The target is a single-stranded DNA-binding protein from Erysipelotrichaceae.

Target sequence: MINYMMLEGRLINDPQPIKLEKNLKLQFQLEFNYFGNKTGVINCSVWNEKAKELTYLEKGMKIVAAGSLVPLEWDNKKTGLKSHGHEFRITDARKID

Starting nanobody, numbered sequentially like the target: QVQLQESGGGLVQAGGSLRLSCVASGRHSGNPDLVWFRQAPGKERKFVAAIVGEETNAAESVKGRFTISRDNAKNTVHLQMNSLKPEDTAVYYCHSEDPFLKIEYWGKGTQVTVSS

Modelled complex:
Amino acid sequence: MINYMMLEGRLINDPQPIKLEKNLKLQFQLEFNYFGNKTGVINCSVWNEKAKELTYLEKGMKIVAAGSLVPLEWDNKKTGLKSHGHEFRITDARKID
Amino acid sequence: QVQLQESGGGLVQAGGSLRLSCVASGRHSGNPDLVWFRQAPGKERKFVAAIVGEETNAAESVKGRFTISRDNAKNTVHLQMNSLKPEDTAVYYCHSEDPFLKIEYWGKGTQVTVSS
Repeated sequence: MINYMMLEGRLINDPQPIKLEKNLKLQFQLEFNYFGNKTGVINCSVWNEKAKELTYLEKGMKIVAAGSLVPLEWDNKKTGLKSHGHEFRITDARKID
Repeated sequence: QVQLQESGGGLVQAGGSLRLSCVASGRHSGNPDLVWFRQAPGKERKFVAAIVGEETNAAESVKGRFTISRDNAKNTVHLQMNSLKPEDTAVYYCHSEDPFLKIEYWGKGTQVTVSS
């Protein structure tokens, strides 16, 4: 079963590093085009060595990224409901400008 | 970034009804998960009702009287408030959050006043 995705997109915020015990997570959002001139946004994460390599990225930079789509689920204690989302877990990326 | 705009507040007599709306706009298109909070003068903001996908929840104090619903075509969430009581008087805030970026979005609020 295949789980692979590739997007060309533009960062809409500066990457945020998060230290999690023994791991480093870098997270940011990519804006991408679909249906010609419509745009969407996807949450992106990068881990560990690849995250260290990508800390140079900044808001506005354009990249080509490859990875997999990962579902997210979390509980919200204020609402009593479970929220759902997705993230693009990037395993390789390159600046293209 | 997401912008939230409430509307529909006003002055109403006890036992009456109001329908609040929260319109979400911004760079991301989609059907936002939205939460209504309210804040009475001198008190903390308190949870009122939430909609996540098709699931809803409401505070015990408003269950059976308030109904939350979504209009996906307009990125709008409604709060139908029936059988209003003076204790429902508050500023009602629309709220959303992005737990991925740890960002909270709040509207400016809409005043609801329920008189005797």

None of these binders has been made or tested; all structures and binding effects are predictions.

Round 1 evaluates P99V in the binder's CDR3, which is predicted to neither help nor hurt binding. The starting design has no reliable docking position. Valine does settle against target W74, but that contact apparently adds too little, and the start remains the running best.

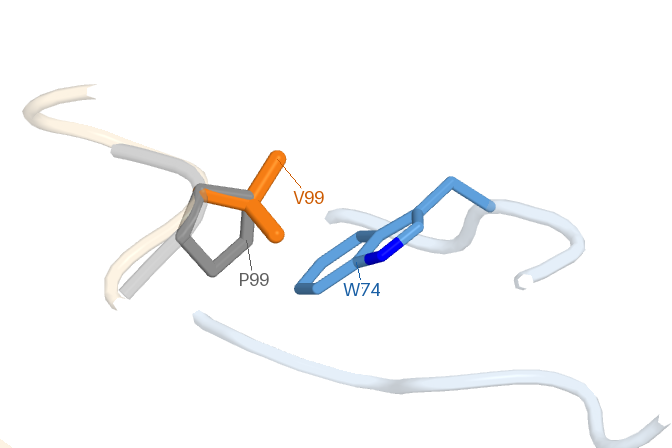
P99V beside target W74, with the old side chain gray, the new one orange and target residues blue. In every panel, a dashed line is a polar contact in that particular model; the text goes by what most predictions agree on, which may be fewer bonds.

In round 2, the predicted effect of H28F in CDR1 plus V52Y in CDR2 is negative. Both substitutions add aromatic bulk, but the binder cannot be placed reliably before or after, so contacts offer no explanation. The pair is dropped.

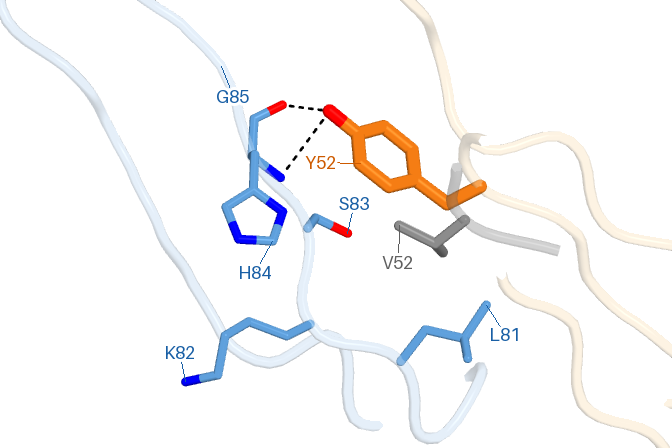
V52Y with target residues L81 through G85.

As for round 3, with D33S in CDR1 and F100P in CDR3, the binder is expected to bind worse. It gives up a negative charge and an aromatic ring together. With the docking still uncertain, neither can be singled out, and the start is retained.

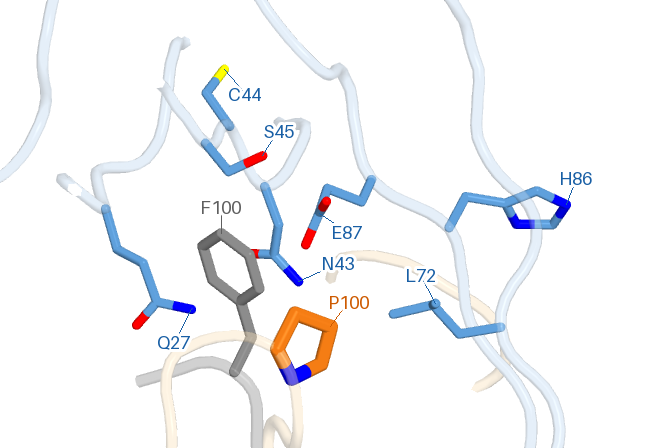
F100P with target Q27, N43, C44, L72 and E87.

Round 4 assesses P99W, and the binder far outperforms the running best in predicted binding. Where the proline version had no dependable placement, tryptophan lies against target L72, W74 and G85. Its broad ring system probably covers this nonpolar patch in a way that the small valine could not. P99W is carried forward.

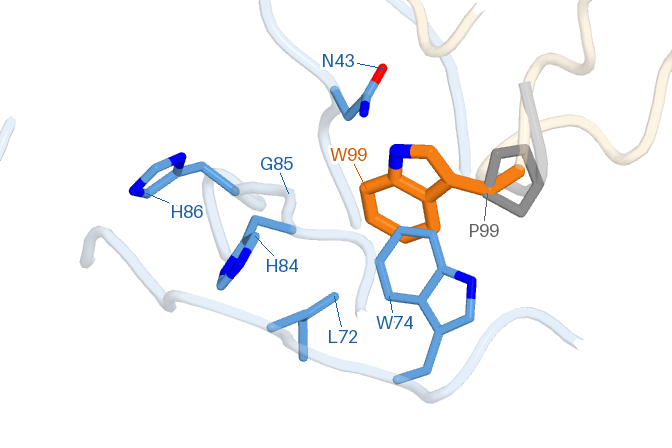
P99W with target L72, W74 and G85.

Round 5's pair, D33Q and L101T, is predicted to be unfavorable for binding. Glutamine keeps the aspartate's hydrogen bond to target S83, but in CDR3 threonine only grazes target Q29, which leucine rested against. Binder D98 also loses its hydrogen bond to that residue. Either the loosening around target Q29 or the lost charge at binder position 33 could be responsible, and neither substitution is kept.

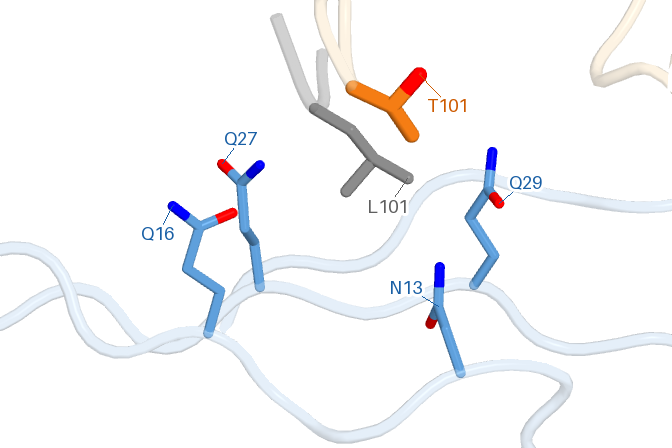
L101T with target N13, Q16, Q27 and Q29.

In round 6, D98N with W99P renders the modelled binder far less sticky toward the target. Binder D98 had hydrogen-bonded to target Q29 and W99 had covered the patch around target W74; now there is no trustworthy docking at all. Undoing round 4 is probably enough to explain this, so we learn little about D98N. The running best stands.

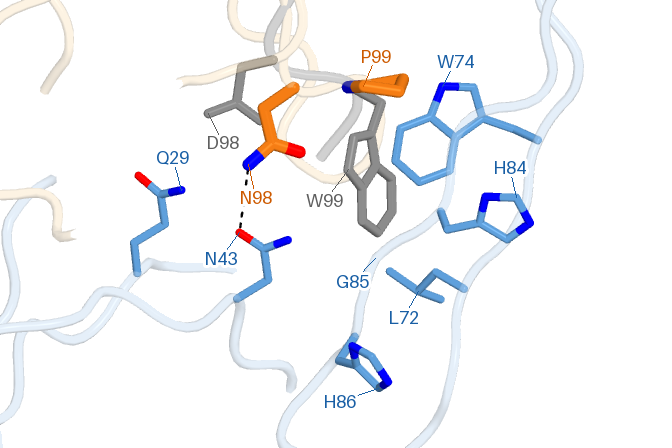
W99P and D98N with target Q29, L72, W74 and G85.

Round 7 evaluates S29G in CDR1 with T56S in CDR2, which leaves predicted binding about where it was. Binder S29 sat against target V41 and hydrogen-bonded to target N43, while glycine only brushes them. Binder position 56 skims target L81 either way. These contacts may be dispensable, or offset by new ones such as binder V35 and F47 meeting target T79. The pair is not adopted.

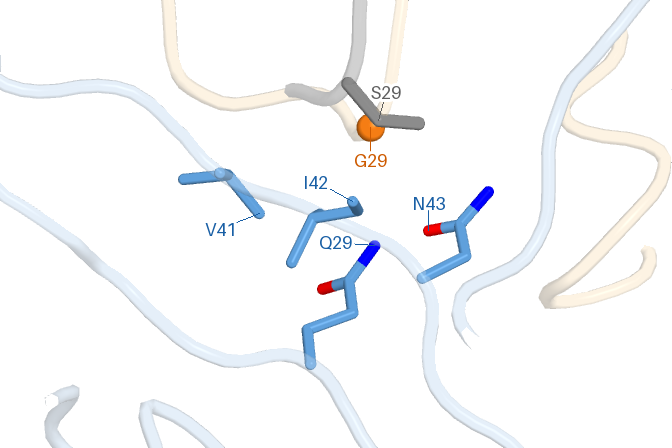
S29G with target Q29, V41, I42 and N43.

In round 8, the computed effect of V35S in CDR1 plus F100L is strongly negative. Binder position 35 has only a glancing contact with target T79 before and after. Phenylalanine, however, spanned target Q27, N43, C44 and E87, whereas leucine keeps just the N43 packing and a backbone hydrogen bond to Q27. The lost ring is the likelier cause, though the pairing prevents a firm assignment. Both are discarded.

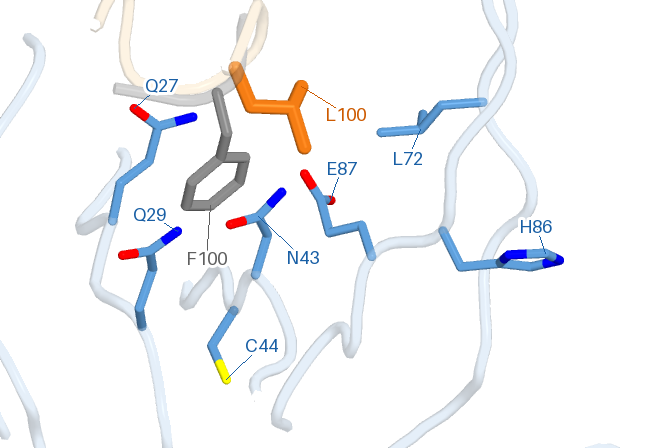
F100L with target Q27, N43, C44 and E87.

As for round 9, F100S with L101K is expected to leave the binder binding far worse. The phenylalanine's broad footprint and the leucine's contact with target Q29 give way to a complex with no reliable arrangement. Replacing neighboring hydrophobic side chains with a small polar one and a charged one plausibly strips CDR3 of much of its grip. The running best is unchanged.

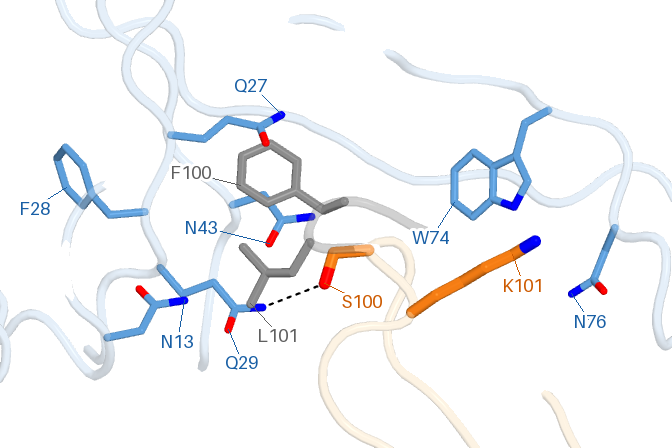
F100S and L101K with target Q27, F28, Q29 and N43.

Round 10 assesses D33E, and the binder is predicted to outperform the running best. Glutamate preserves the hydrogen bond to target S83, now packs against that residue too, and adds a hydrogen bond to the backbone of target H84. An extra methylene seems to bring the same charge closer to this strand. Glutamine has similar reach but was only tried alongside L101T, so length and charge cannot be cleanly separated. D33E is carried forward.

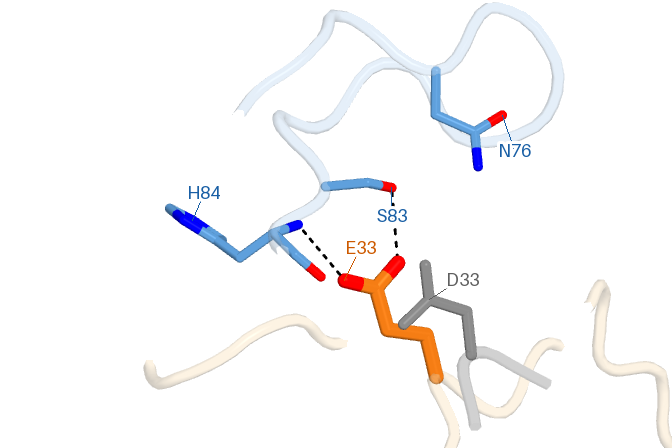
D33E with target N76, S83 and H84.

Round 11's E33P and V52G are predicted to be highly unfavorable for binding. Proline cannot reproduce the glutamate's hydrogen bonds to target S83 and H84, and makes no lasting contact. Glycine nearly lets go of target L81, which valine leaned on. Both losses fall along one stretch of the target and either could matter, so the pair is set aside.

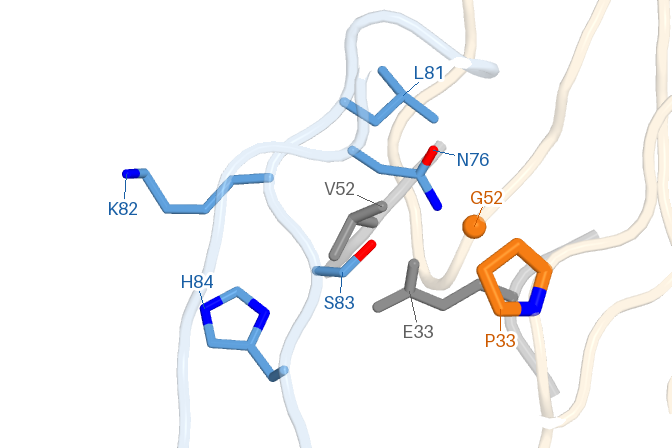
E33P and V52G with target L81, S83 and H84.

In round 12, F100Y with L101M renders the modelled binder stickier toward the target. Tyrosine occupies much the same site as phenylalanine, reaches target L72, and adds hydrogen bonds to target E87 and the backbone of target C44, presumably through its hydroxyl. Methionine keeps the leucine's contact with target Q29, extends to target Q16 and F28, and hydrogen-bonds to Q16 through its own backbone. Binder E33 loses its bond to target H84. Both substitutions gain contacts, so neither gets sole credit, and both are carried forward.

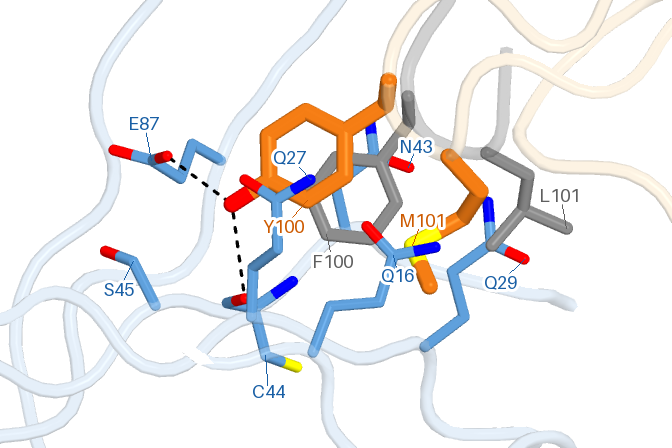
F100Y and L101M with target Q16, Q27, Q29, C44 and E87.

Round 13 evaluates Y100N, which hurts predicted binding badly. The tyrosine's packing and hydrogen bonds across target Q27, C44 and E87 are replaced by an uncertain docking. Asparagine can form hydrogen bonds too, but it probably lacks the reach and flat surface to fill this site. Tyrosine stays.

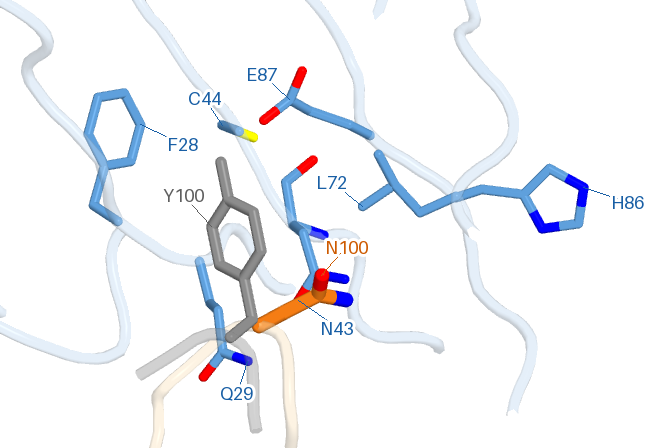
Y100N, laid onto the earlier design's pose, with target N43, C44, L72 and E87.

In round 14, the predicted effect of R27K in CDR1 is neutral. Lysine, like arginine, lies against target I12 and E31 and forms a salt bridge with E31. It also avoids the arginine's close approach to the positively charged target K59, with no clear benefit. Either long, basic side chain appears to serve, and the running best keeps arginine.

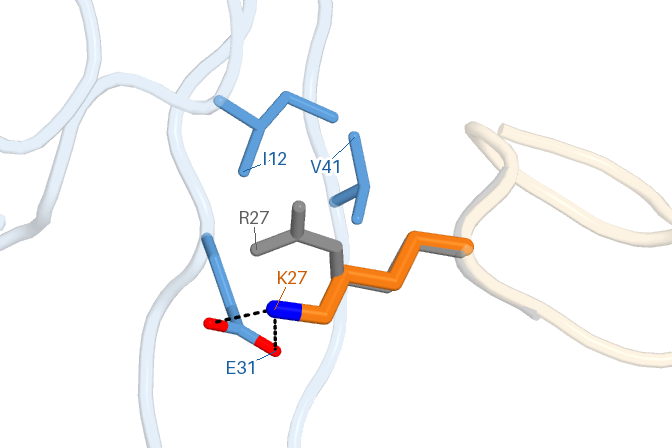
R27K with target I12, E31 and V41.

As for round 15, Y100L is expected to make the binder bind far worse. Leucine retains the backbone hydrogen bond to target Q27 and packs against target Q27 and N43, but loses target C44, L72 and E87, including the hydrogen bonds there. Binder M101 also slips off target Q16. Taken with the asparagine result, this suggests that neither polarity nor hydrophobicity can stand in for an aromatic ring here. Tyrosine is retained.

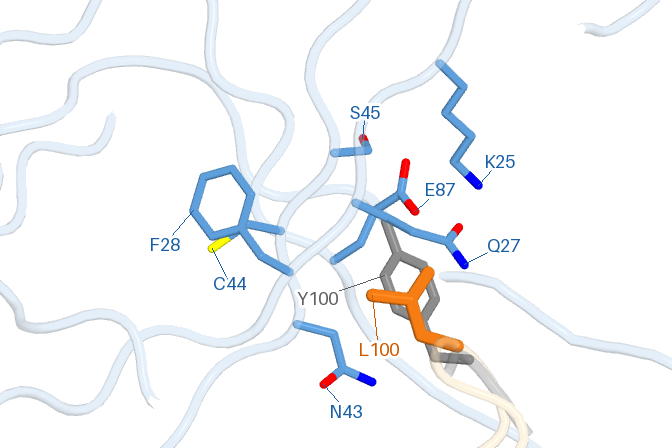
Y100L with target Q27, N43, C44 and E87.

Round 16 assesses A50L in CDR2, and the binder falls far short of the running best in predicted binding. Alanine sat against target T79, while leucine meets target K78 instead. Binder E33 trades its hydrogen bond to target S83 for a salt bridge with K78, and binder S29 switches from the backbone of target V41 to N43. The extra bulk likely displaces the target's loop or shifts the binder, at a cost the new salt bridge does not repay. Alanine stays.

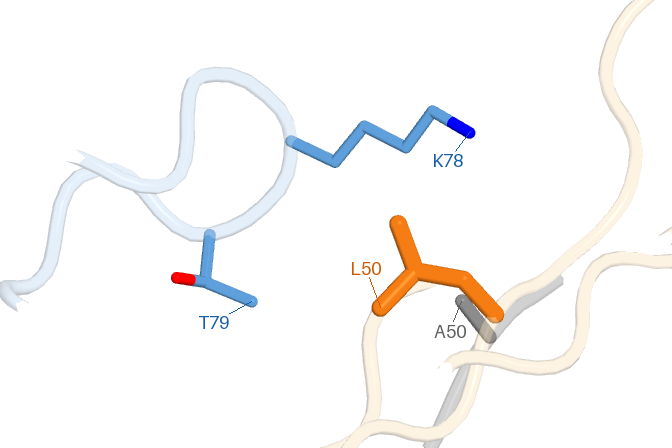
A50L with target K78 and T79, the old binder laid onto the new pose.

The best design overall comes from round 12 and carries D33E, P99W, F100Y and L101M. It has a confidently modelled interface and is predicted to bind far better than the start.

Final sequence: QVQLQESGGGLVQAGGSLRLSCVASGRHSGNPELVWFRQAPGKERKFVAAIVGEETNAAESVKGRFTISRDNAKNTVHLQMNSLKPEDTAVYYCHSEDWYMKIEYWGKGTQVTVSS

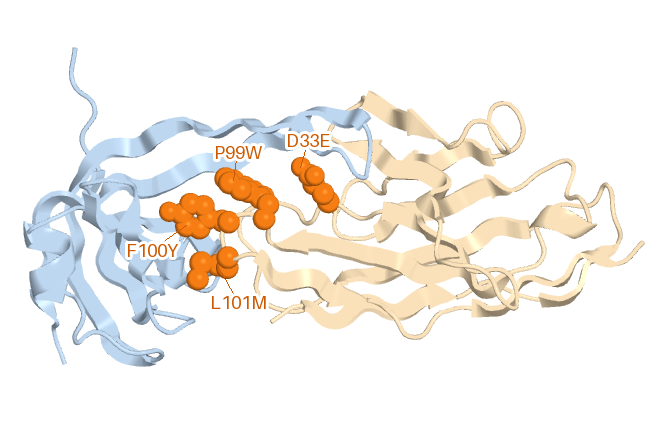
The final complex, with the target pale blue, the binder pale orange and side chains that differ from the start as orange spheres.

Above all, the predictions favor neighboring aromatics in CDR3, laid across the target's strands. Binder position 99 wants tryptophan against target W74. Position 100 wants a ring over target Q27, N43 and C44, with tyrosine also supplying hydrogen bonds to C44 and E87. Beside them, methionine at binder position 101 fits against target Q16, F28 and Q29, though its benefit is only seen together with the tyrosine.

Around that core, the predictions favor glutamate at binder position 33 for target S83, arginine or lysine at position 27 for target E31, and a small alanine at position 50 against target T79. Binder V52 and N57 also rest on target L81, and binder E97 and E104 form salt bridges with target K78, but none of these was varied alone. The changes the predictions argue against most clearly are returning position 99 to proline, removing the ring at position 100 and adding bulk at position 50.